Substitutions in an antibody Fv against ribosomal protein uL23

This site on bacterial large ribosomal subunit protein uL23 posed a mixed chemical problem: exposed aliphatic and aromatic side chains lay among open backbone groups and flexible lysines and arginines. A binder had to suit oily, polar and charged surfaces at once. All structures and outcomes here were computed, not measured.

Target sequence: MAELKGVYEHIRAPLVTEKATKLNAQNKYAFWVEKRSNKIEIKKAIEAVYKVKVTSINIINMKGKSKRLRWGQEGRKSSWKKAFVTLKEGDQIKIT

Starting Fv: VH: QVQLVQSGAEVKKPGASVKVSCKASGYTFTFYYINWVRQATGQGLEWMGWMLPYYGITGYAQKFQGRVTMTRNTSISTAYMELSSLRSEDTAVYYCARLYDDDDTPYAYYLDVWGQGTTVTVSS VL: QSVLTQPPSVSAAPGQKVTISCSGSSSNIGKDDVYWYQQLPGTAPKLLIYSNDERPSGIPDRFSGSKSGTSATLGITGLQTGDEADYYCGTPDFSRGARVVFGGGTKLTVL

Numbering runs sequentially along each chain, not by an antibody scheme. Binder residues are marked heavy or light, and unmarked residues belong to the target. Each mutant was made from, and compared with, the best design at that point, called the reference.

1. Light Asp32Trp replaced a CDR-L1 carboxylate that formed a salt bridge with Arg12. Following this substitution, the target was predicted to be bound worse than by the reference. The mutant could not be placed reliably, but the bulky indole may have fitted poorly in this polar spot.

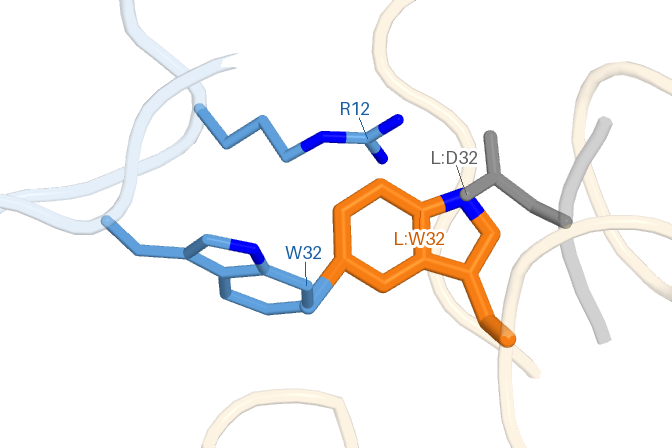
Light Asp32Trp is shown near Arg12 and Trp32, with the old side chain gray, the new one orange and target residues blue. Each close-up shows one of several predicted models, with close polar atoms joined by dashes; some don't hold up in repeat predictions, and the text doesn't count them.

2. Heavy Tyr33Leu removed a CDR-H1 hydrogen bond to the backbone of Pro14. Its effect on binding was evaluated, and the computed call was unfavorable. No dependable pose emerged, though leucine's lack of both hydroxyl and ring offered a plausible reason.

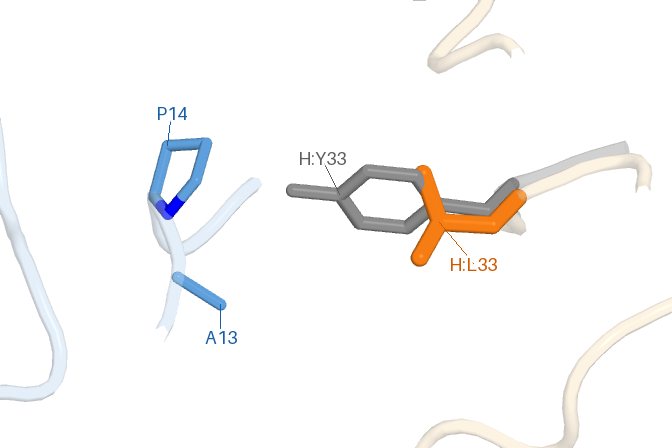
Heavy Tyr33Leu is shown with Ala13 and Pro14.

3. Heavy Gly56Leu + light Phe94Leu changed a CDR-H2 glycine that grazed Ile95 and a CDR-L3 ring that lay against Arg12 and Trp32. In the modelled complex, the mutant bound less favorably than the reference. Its geometry was uncertain, and the loss could not be assigned to either substitution.

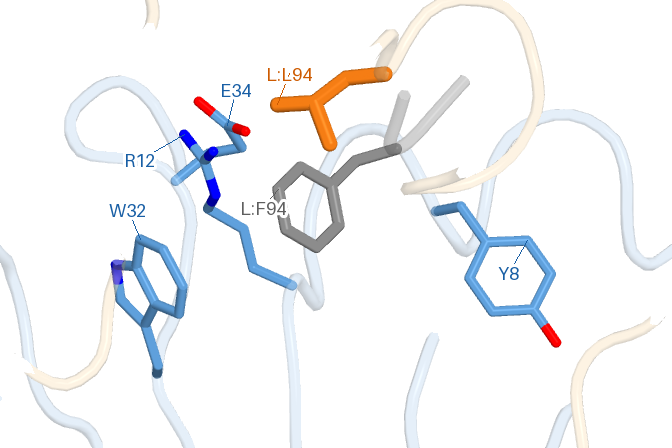
Light Phe94Leu is shown with Tyr8, Arg12, Trp32 and Glu34.

4. Heavy Asp101Tyr altered a CDR-H3 residue that only brushed Val16. With it installed, the Fv was predicted to be a far superior binder, and it became the reference. The tyrosine rested on Leu15 and hydrogen-bonded to the Val16 backbone, while heavy Leu52 gained contact with Pro14 and heavy Ile57 with Tyr50. Exchanging a charge for a neutral, largely nonpolar side chain probably suited this hydrophobic stretch.

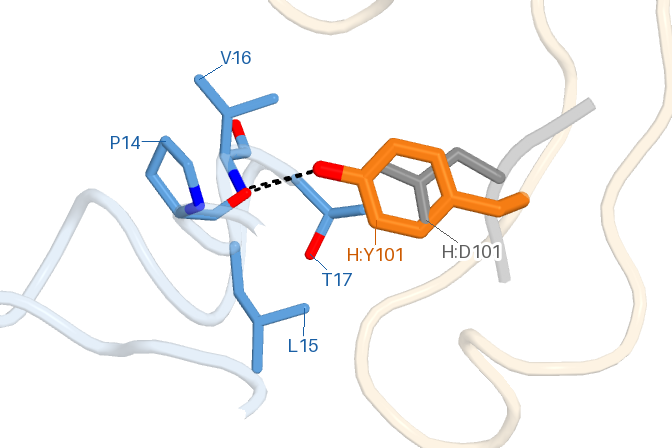
Heavy Asp101Tyr is shown with Pro14, Leu15, Val16 and Thr17.

5. Heavy Tyr55Asp replaced a CDR-H2 residue that touched Val16, Tyr29, Ile93 and Lys94, hydrogen-bonded to Asn24 and shared a backbone hydrogen bond with Ile95. Judged against the reference, the predicted hold was far looser. No reliable pose was found, but a short carboxylate would presumably cover this largely nonpolar patch poorly.

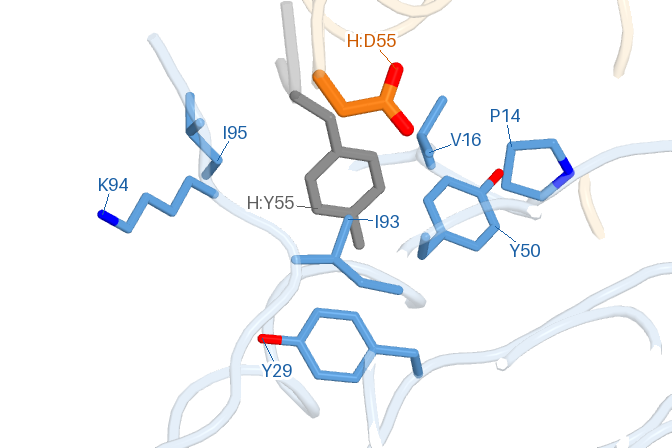
Heavy Tyr55Asp is shown with Val16, Tyr29, Ile93, Lys94 and Ile95.

6. Heavy Ile57Glu changed a CDR-H2 side chain nestled against Pro14, Tyr50, Ile93 and Ile95. In this mutant, interaction was predicted to be disfavored. Glutamate kept only Tyr50, adding a hydrogen bond to it. Although new bonds formed elsewhere, those from heavy Tyr33 to Pro14 and heavy Tyr55 to Asn24 disappeared. The polar gains apparently did not repay the lost packing.

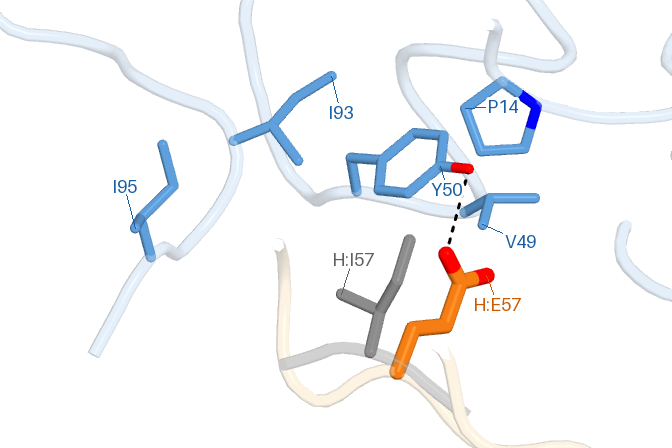
Heavy Ile57Glu is shown with Pro14, Tyr50, Ile93 and Ile95.

7. Light Phe94Tyr added a hydroxyl to the ring lying on Arg12 and Trp32. Following this substitution, the target was expected to be bound worse than by the reference. Both contacts persisted, and hydrogen bonds appeared from heavy Tyr54 to Asn24 and heavy Tyr107 to the Ser78 backbone, so the contacts did not explain the result.

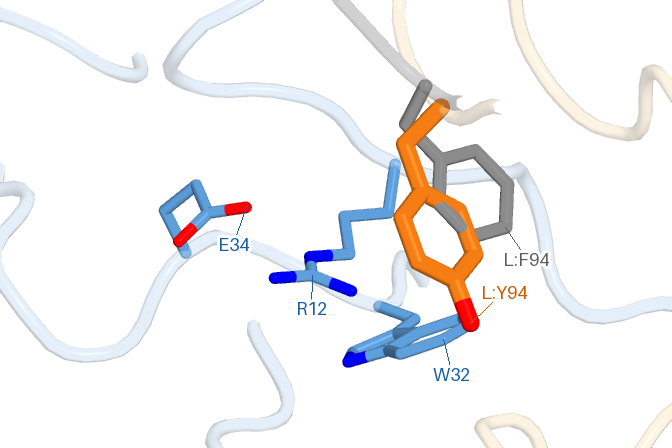
Light Phe94Tyr is shown with Arg12, Trp32 and Glu34.

8. Heavy Tyr101Leu + light Asp32Asn replaced the tyrosine engaging Leu15 and the Val16 backbone, and the acid paired with Arg12. The computed call on binding was neutral, and the reference stayed. Leucine met Leu15 and Trp32, asparagine scarcely reached Arg12, and heavy Tyr107 and heavy Tyr109 lost contact with Trp32. Neither the hydrogen bond nor the salt bridge seemed essential, although opposing effects could have cancelled.

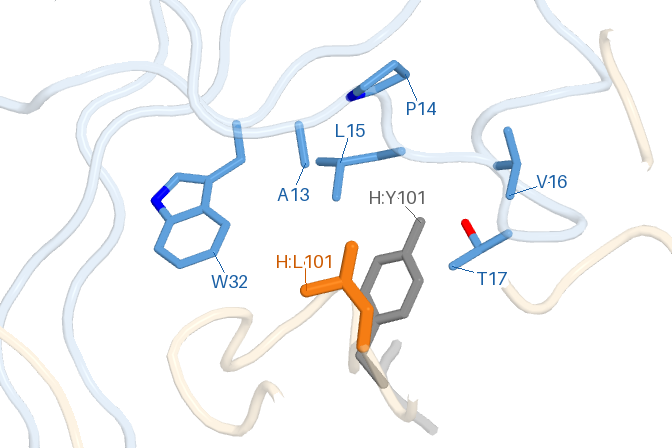
Heavy Tyr101Leu is shown with Leu15, Val16 and Trp32.

9. Light Ser51Asn + light Phe94Glu changed a CDR-L2 serine at the edge of Lys77 and the ring covering Arg12 and Trp32. In the modelling, this mutant bound far less favorably than the reference. It had no trustworthy pose. Lost aromatic packing was a possible cause, but the two substitutions were not separated.

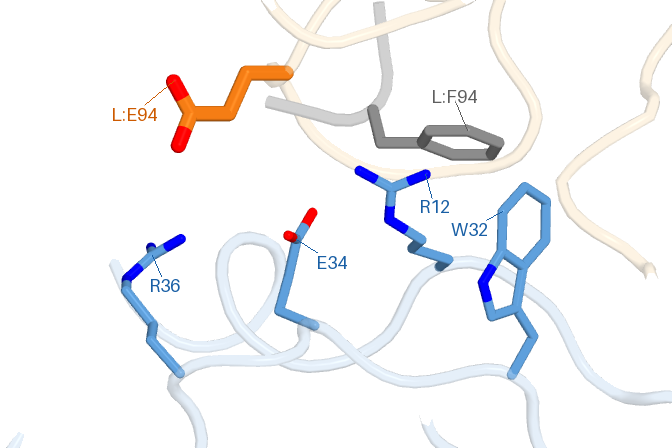
Light Phe94Glu, laid onto the reference pose, is shown with Arg12, Trp32, Glu34 and Arg36.

10. Heavy Tyr101Ile exchanged the ring that lay on Leu15 and bonded to the Val16 backbone. With it installed, the Fv was predicted to be a roughly equivalent binder, and tyrosine was retained. Isoleucine only skimmed Leu15 and Trp32, suggesting that the earlier gain here owed more to removing aspartate than to tyrosine's particular contacts.

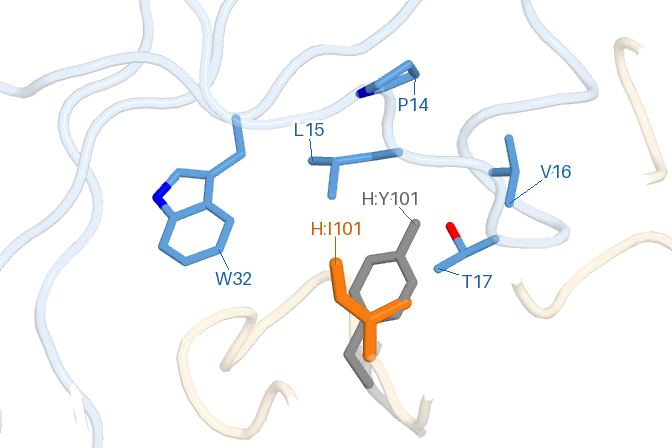
Heavy Tyr101Ile is shown with Leu15, Val16 and Trp32.

11. Heavy Asp103Glu + heavy Thr105Asp altered CDR-H3 residues touching Thr17 and Lys65, respectively. Judged against the reference, the predicted hold was firmer, and both were carried forward. Each kept its partner, and heavy Asp105 added a salt bridge to Lys77, which also gained a hydrogen bond from light Ser51. Heavy Tyr107 traded Lys65 and Lys77 for Ser78 and the Ser79 backbone. Extra negative charge beside the lysines probably helped, though neither substitution was tested alone.

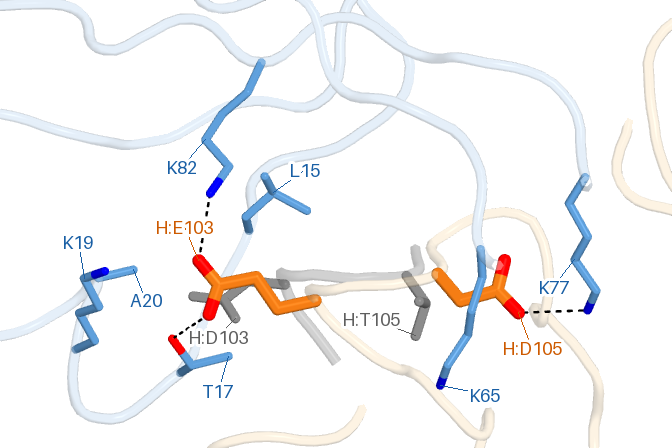
Heavy Asp103Glu + heavy Thr105Asp is shown with Thr17, Lys65, Lys77 and Lys82.

12. Heavy Tyr55Ser replaced the ring that now contacted Val16, Tyr29, Ile93 and Ile95 and hydrogen-bonded to Asn24. Interaction was predicted to be strongly disfavored. The complex could not be modelled with confidence. Since neutral serine fared poorly as aspartate had, loss of the large ring seemed the common cause.

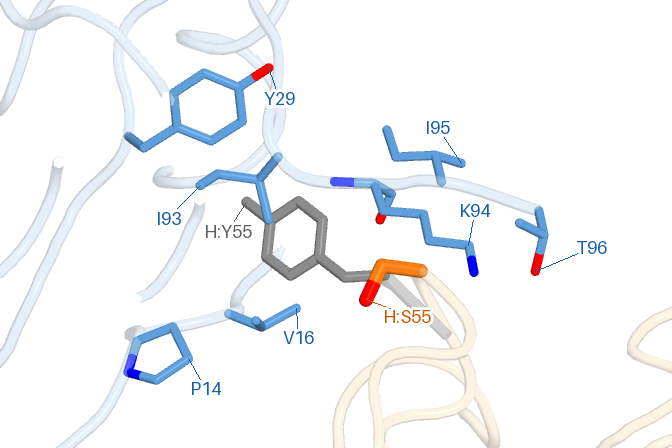
Heavy Tyr55Ser, laid onto the reference pose, is shown with Val16, Tyr29, Ile93 and Ile95.

13. Heavy Phe31Asn + heavy Tyr54Ser changed a CDR-H1 ring on Val16, Thr17 and Glu18 and a CDR-H2 ring on Val16 and Thr21. Following these substitutions, the target was predicted to be bound far worse. Both new residues merely grazed Glu18, and the pose shifted. Heavy Tyr33 and heavy Trp50 took over Val16 from heavy Leu52 and heavy Tyr55, and the latter lost its bond to Asn24. One or both rings probably helped to seat the Fv.

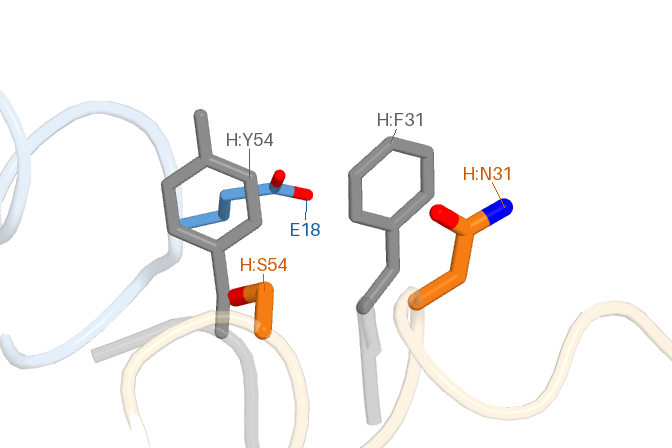
Heavy Phe31Asn + heavy Tyr54Ser is shown near Glu18, with the reference laid onto the new pose.

14. Heavy Tyr55Trp + heavy Tyr107Trp enlarged two rings. The first had touched Val16, Asn24, Tyr29, Ile93 and Ile95, and the second, in CDR-H3, had touched Trp32, Ser78 and Trp80 and bonded to the Ser79 backbone. The computed call on binding was unfavorable. Heavy Trp55 gained Pro14 but lost Asn24, while heavy Trp107 gained Arg12 and moved its hydrogen bond to the Ser78 backbone. Heavy Tyr101 also lost its bond to Val16. Either indole might have disturbed the fit.

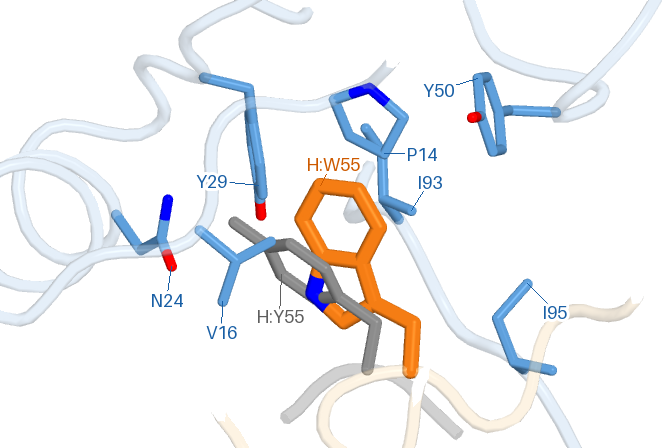
Heavy Tyr55Trp in the double mutant is shown with Pro14, Val16, Asn24, Tyr29, Ile93 and Ile95.

15. Heavy Tyr55Trp alone replaced the phenol bonded to Asn24 amid Val16, Tyr29, Ile93 and Ile95. In the modelled complex, it bound less favorably than the reference. The indole reached Pro14 but gave up Asn24 and Ile95. Its penalty was smaller than that of serine or aspartate, suggesting that a ring did part of the job and tyrosine's shape or hydroxyl did the rest.

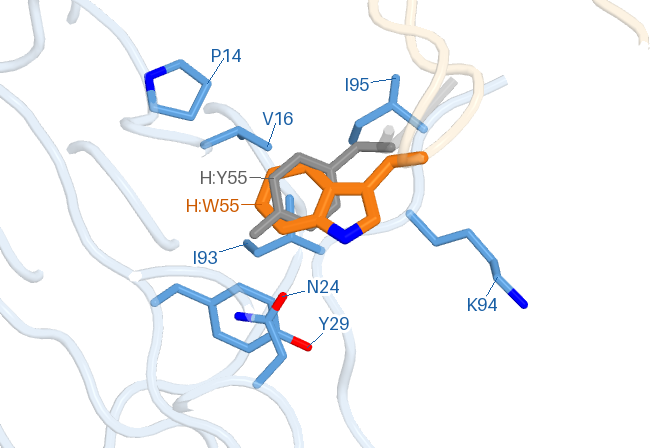
Heavy Tyr55Trp is shown with Pro14, Val16, Asn24, Tyr29, Ile93 and Ile95.

16. Heavy Pro106Ile changed a CDR-H3 residue lying against Trp32 and Trp80. With it installed, the Fv was predicted to be a superior binder, and it became the reference. Isoleucine kept both tryptophans, heavy Glu103 reached Trp80 and Lys82, and heavy Asp105 took over the Lys65 salt bridge from heavy Asp102. Releasing proline's backbone constraint may have let the loop settle while preserving nonpolar contact.

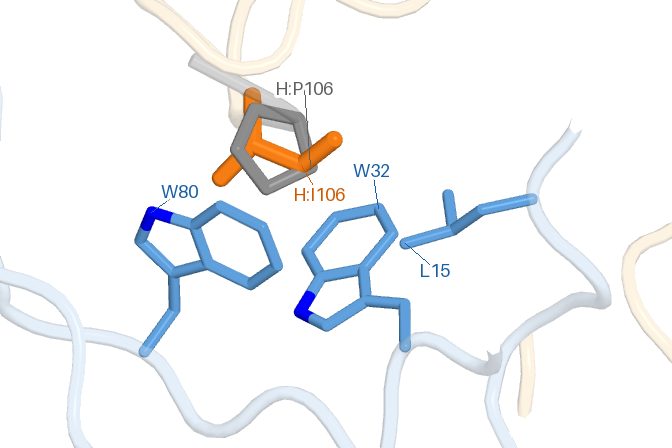
Heavy Pro106Ile is shown with Leu15, Trp32 and Trp80.

17. Heavy Phe31Leu replaced the ring spanning Val16, Thr17 and Glu18. Judged against the reference, the predicted hold was neither firmer nor looser, and phenylalanine stayed. Leucine lost Glu18 but kept Val16 and Thr17, so a nonaromatic hydrophobic side chain appeared sufficient.

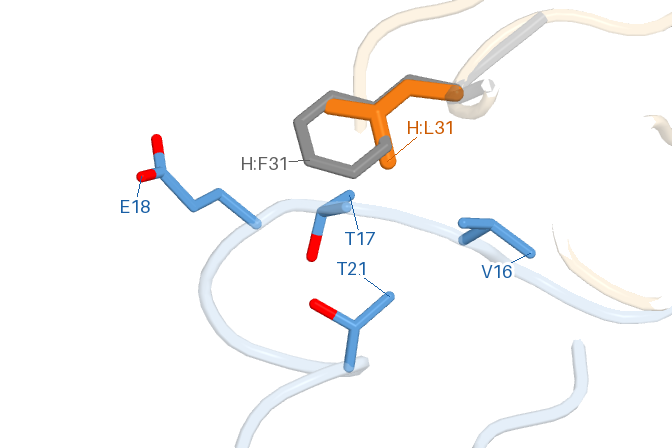
Heavy Phe31Leu is shown with Val16, Thr17, Glu18 and Thr21.

The best design overall carried heavy Asp101Tyr + heavy Asp103Glu + heavy Thr105Asp + heavy Pro106Ile. It was predicted to bind far better than the starting Fv, and its interface was modelled with moderate confidence.

Final Fv: VH: QVQLVQSGAEVKKPGASVKVSCKASGYTFTFYYINWVRQATGQGLEWMGWMLPYYGITGYAQKFQGRVTMTRNTSISTAYMELSSLRSEDTAVYYCARLYYDEDDIYAYYLDVWGQGTTVTVSS VL: QSVLTQPPSVSAAPGQKVTISCSGSSSNIGKDDVYWYQQLPGTAPKLLIYSNDERPSGIPDRFSGSKSGTSATLGITGLQTGDEADYYCGTPDFSRGARVVFGGGTKLTVL

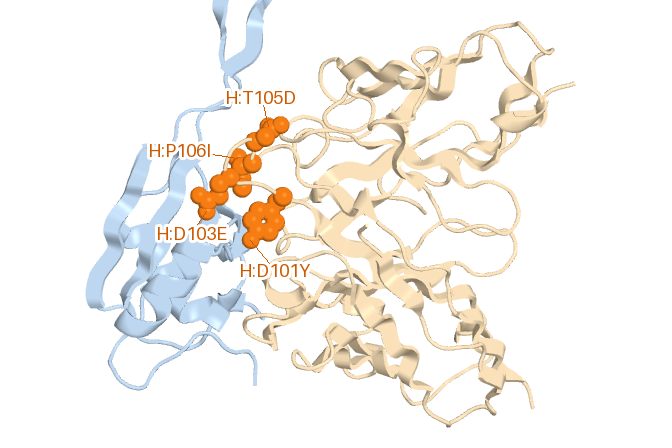
The whole final complex is shown with the target pale blue, the binder pale orange and the side chains that differ from the start as orange spheres.

Overall, the predictions favored hydrophobic and aromatic cover from Pro14 to Val16 and around Ile93, with acids facing the nearby lysines. Heavy 55 was best as tyrosine, which combined broad packing with a hydrogen bond to Asn24. Heavy Tyr33 and heavy Ile57 were preferred to their replacements, and heavy 31 accepted phenylalanine or leucine alongside heavy Tyr54. In CDR-H3, the models favored an uncharged, hydrophobic residue at heavy 101, the pairing of heavy Glu103 and heavy Asp105 near Lys65, Lys77 and Lys82, and isoleucine over proline at heavy 106, beside heavy Tyr107 on Trp32 and Trp80. Light 94 was best as phenylalanine against Arg12 and Trp32. The predictions argued against carboxylates at heavy 55, 57 or 101, tryptophan at heavy 55 or light 32, and small polar residues at heavy 55 or at heavy 31 and 54 together.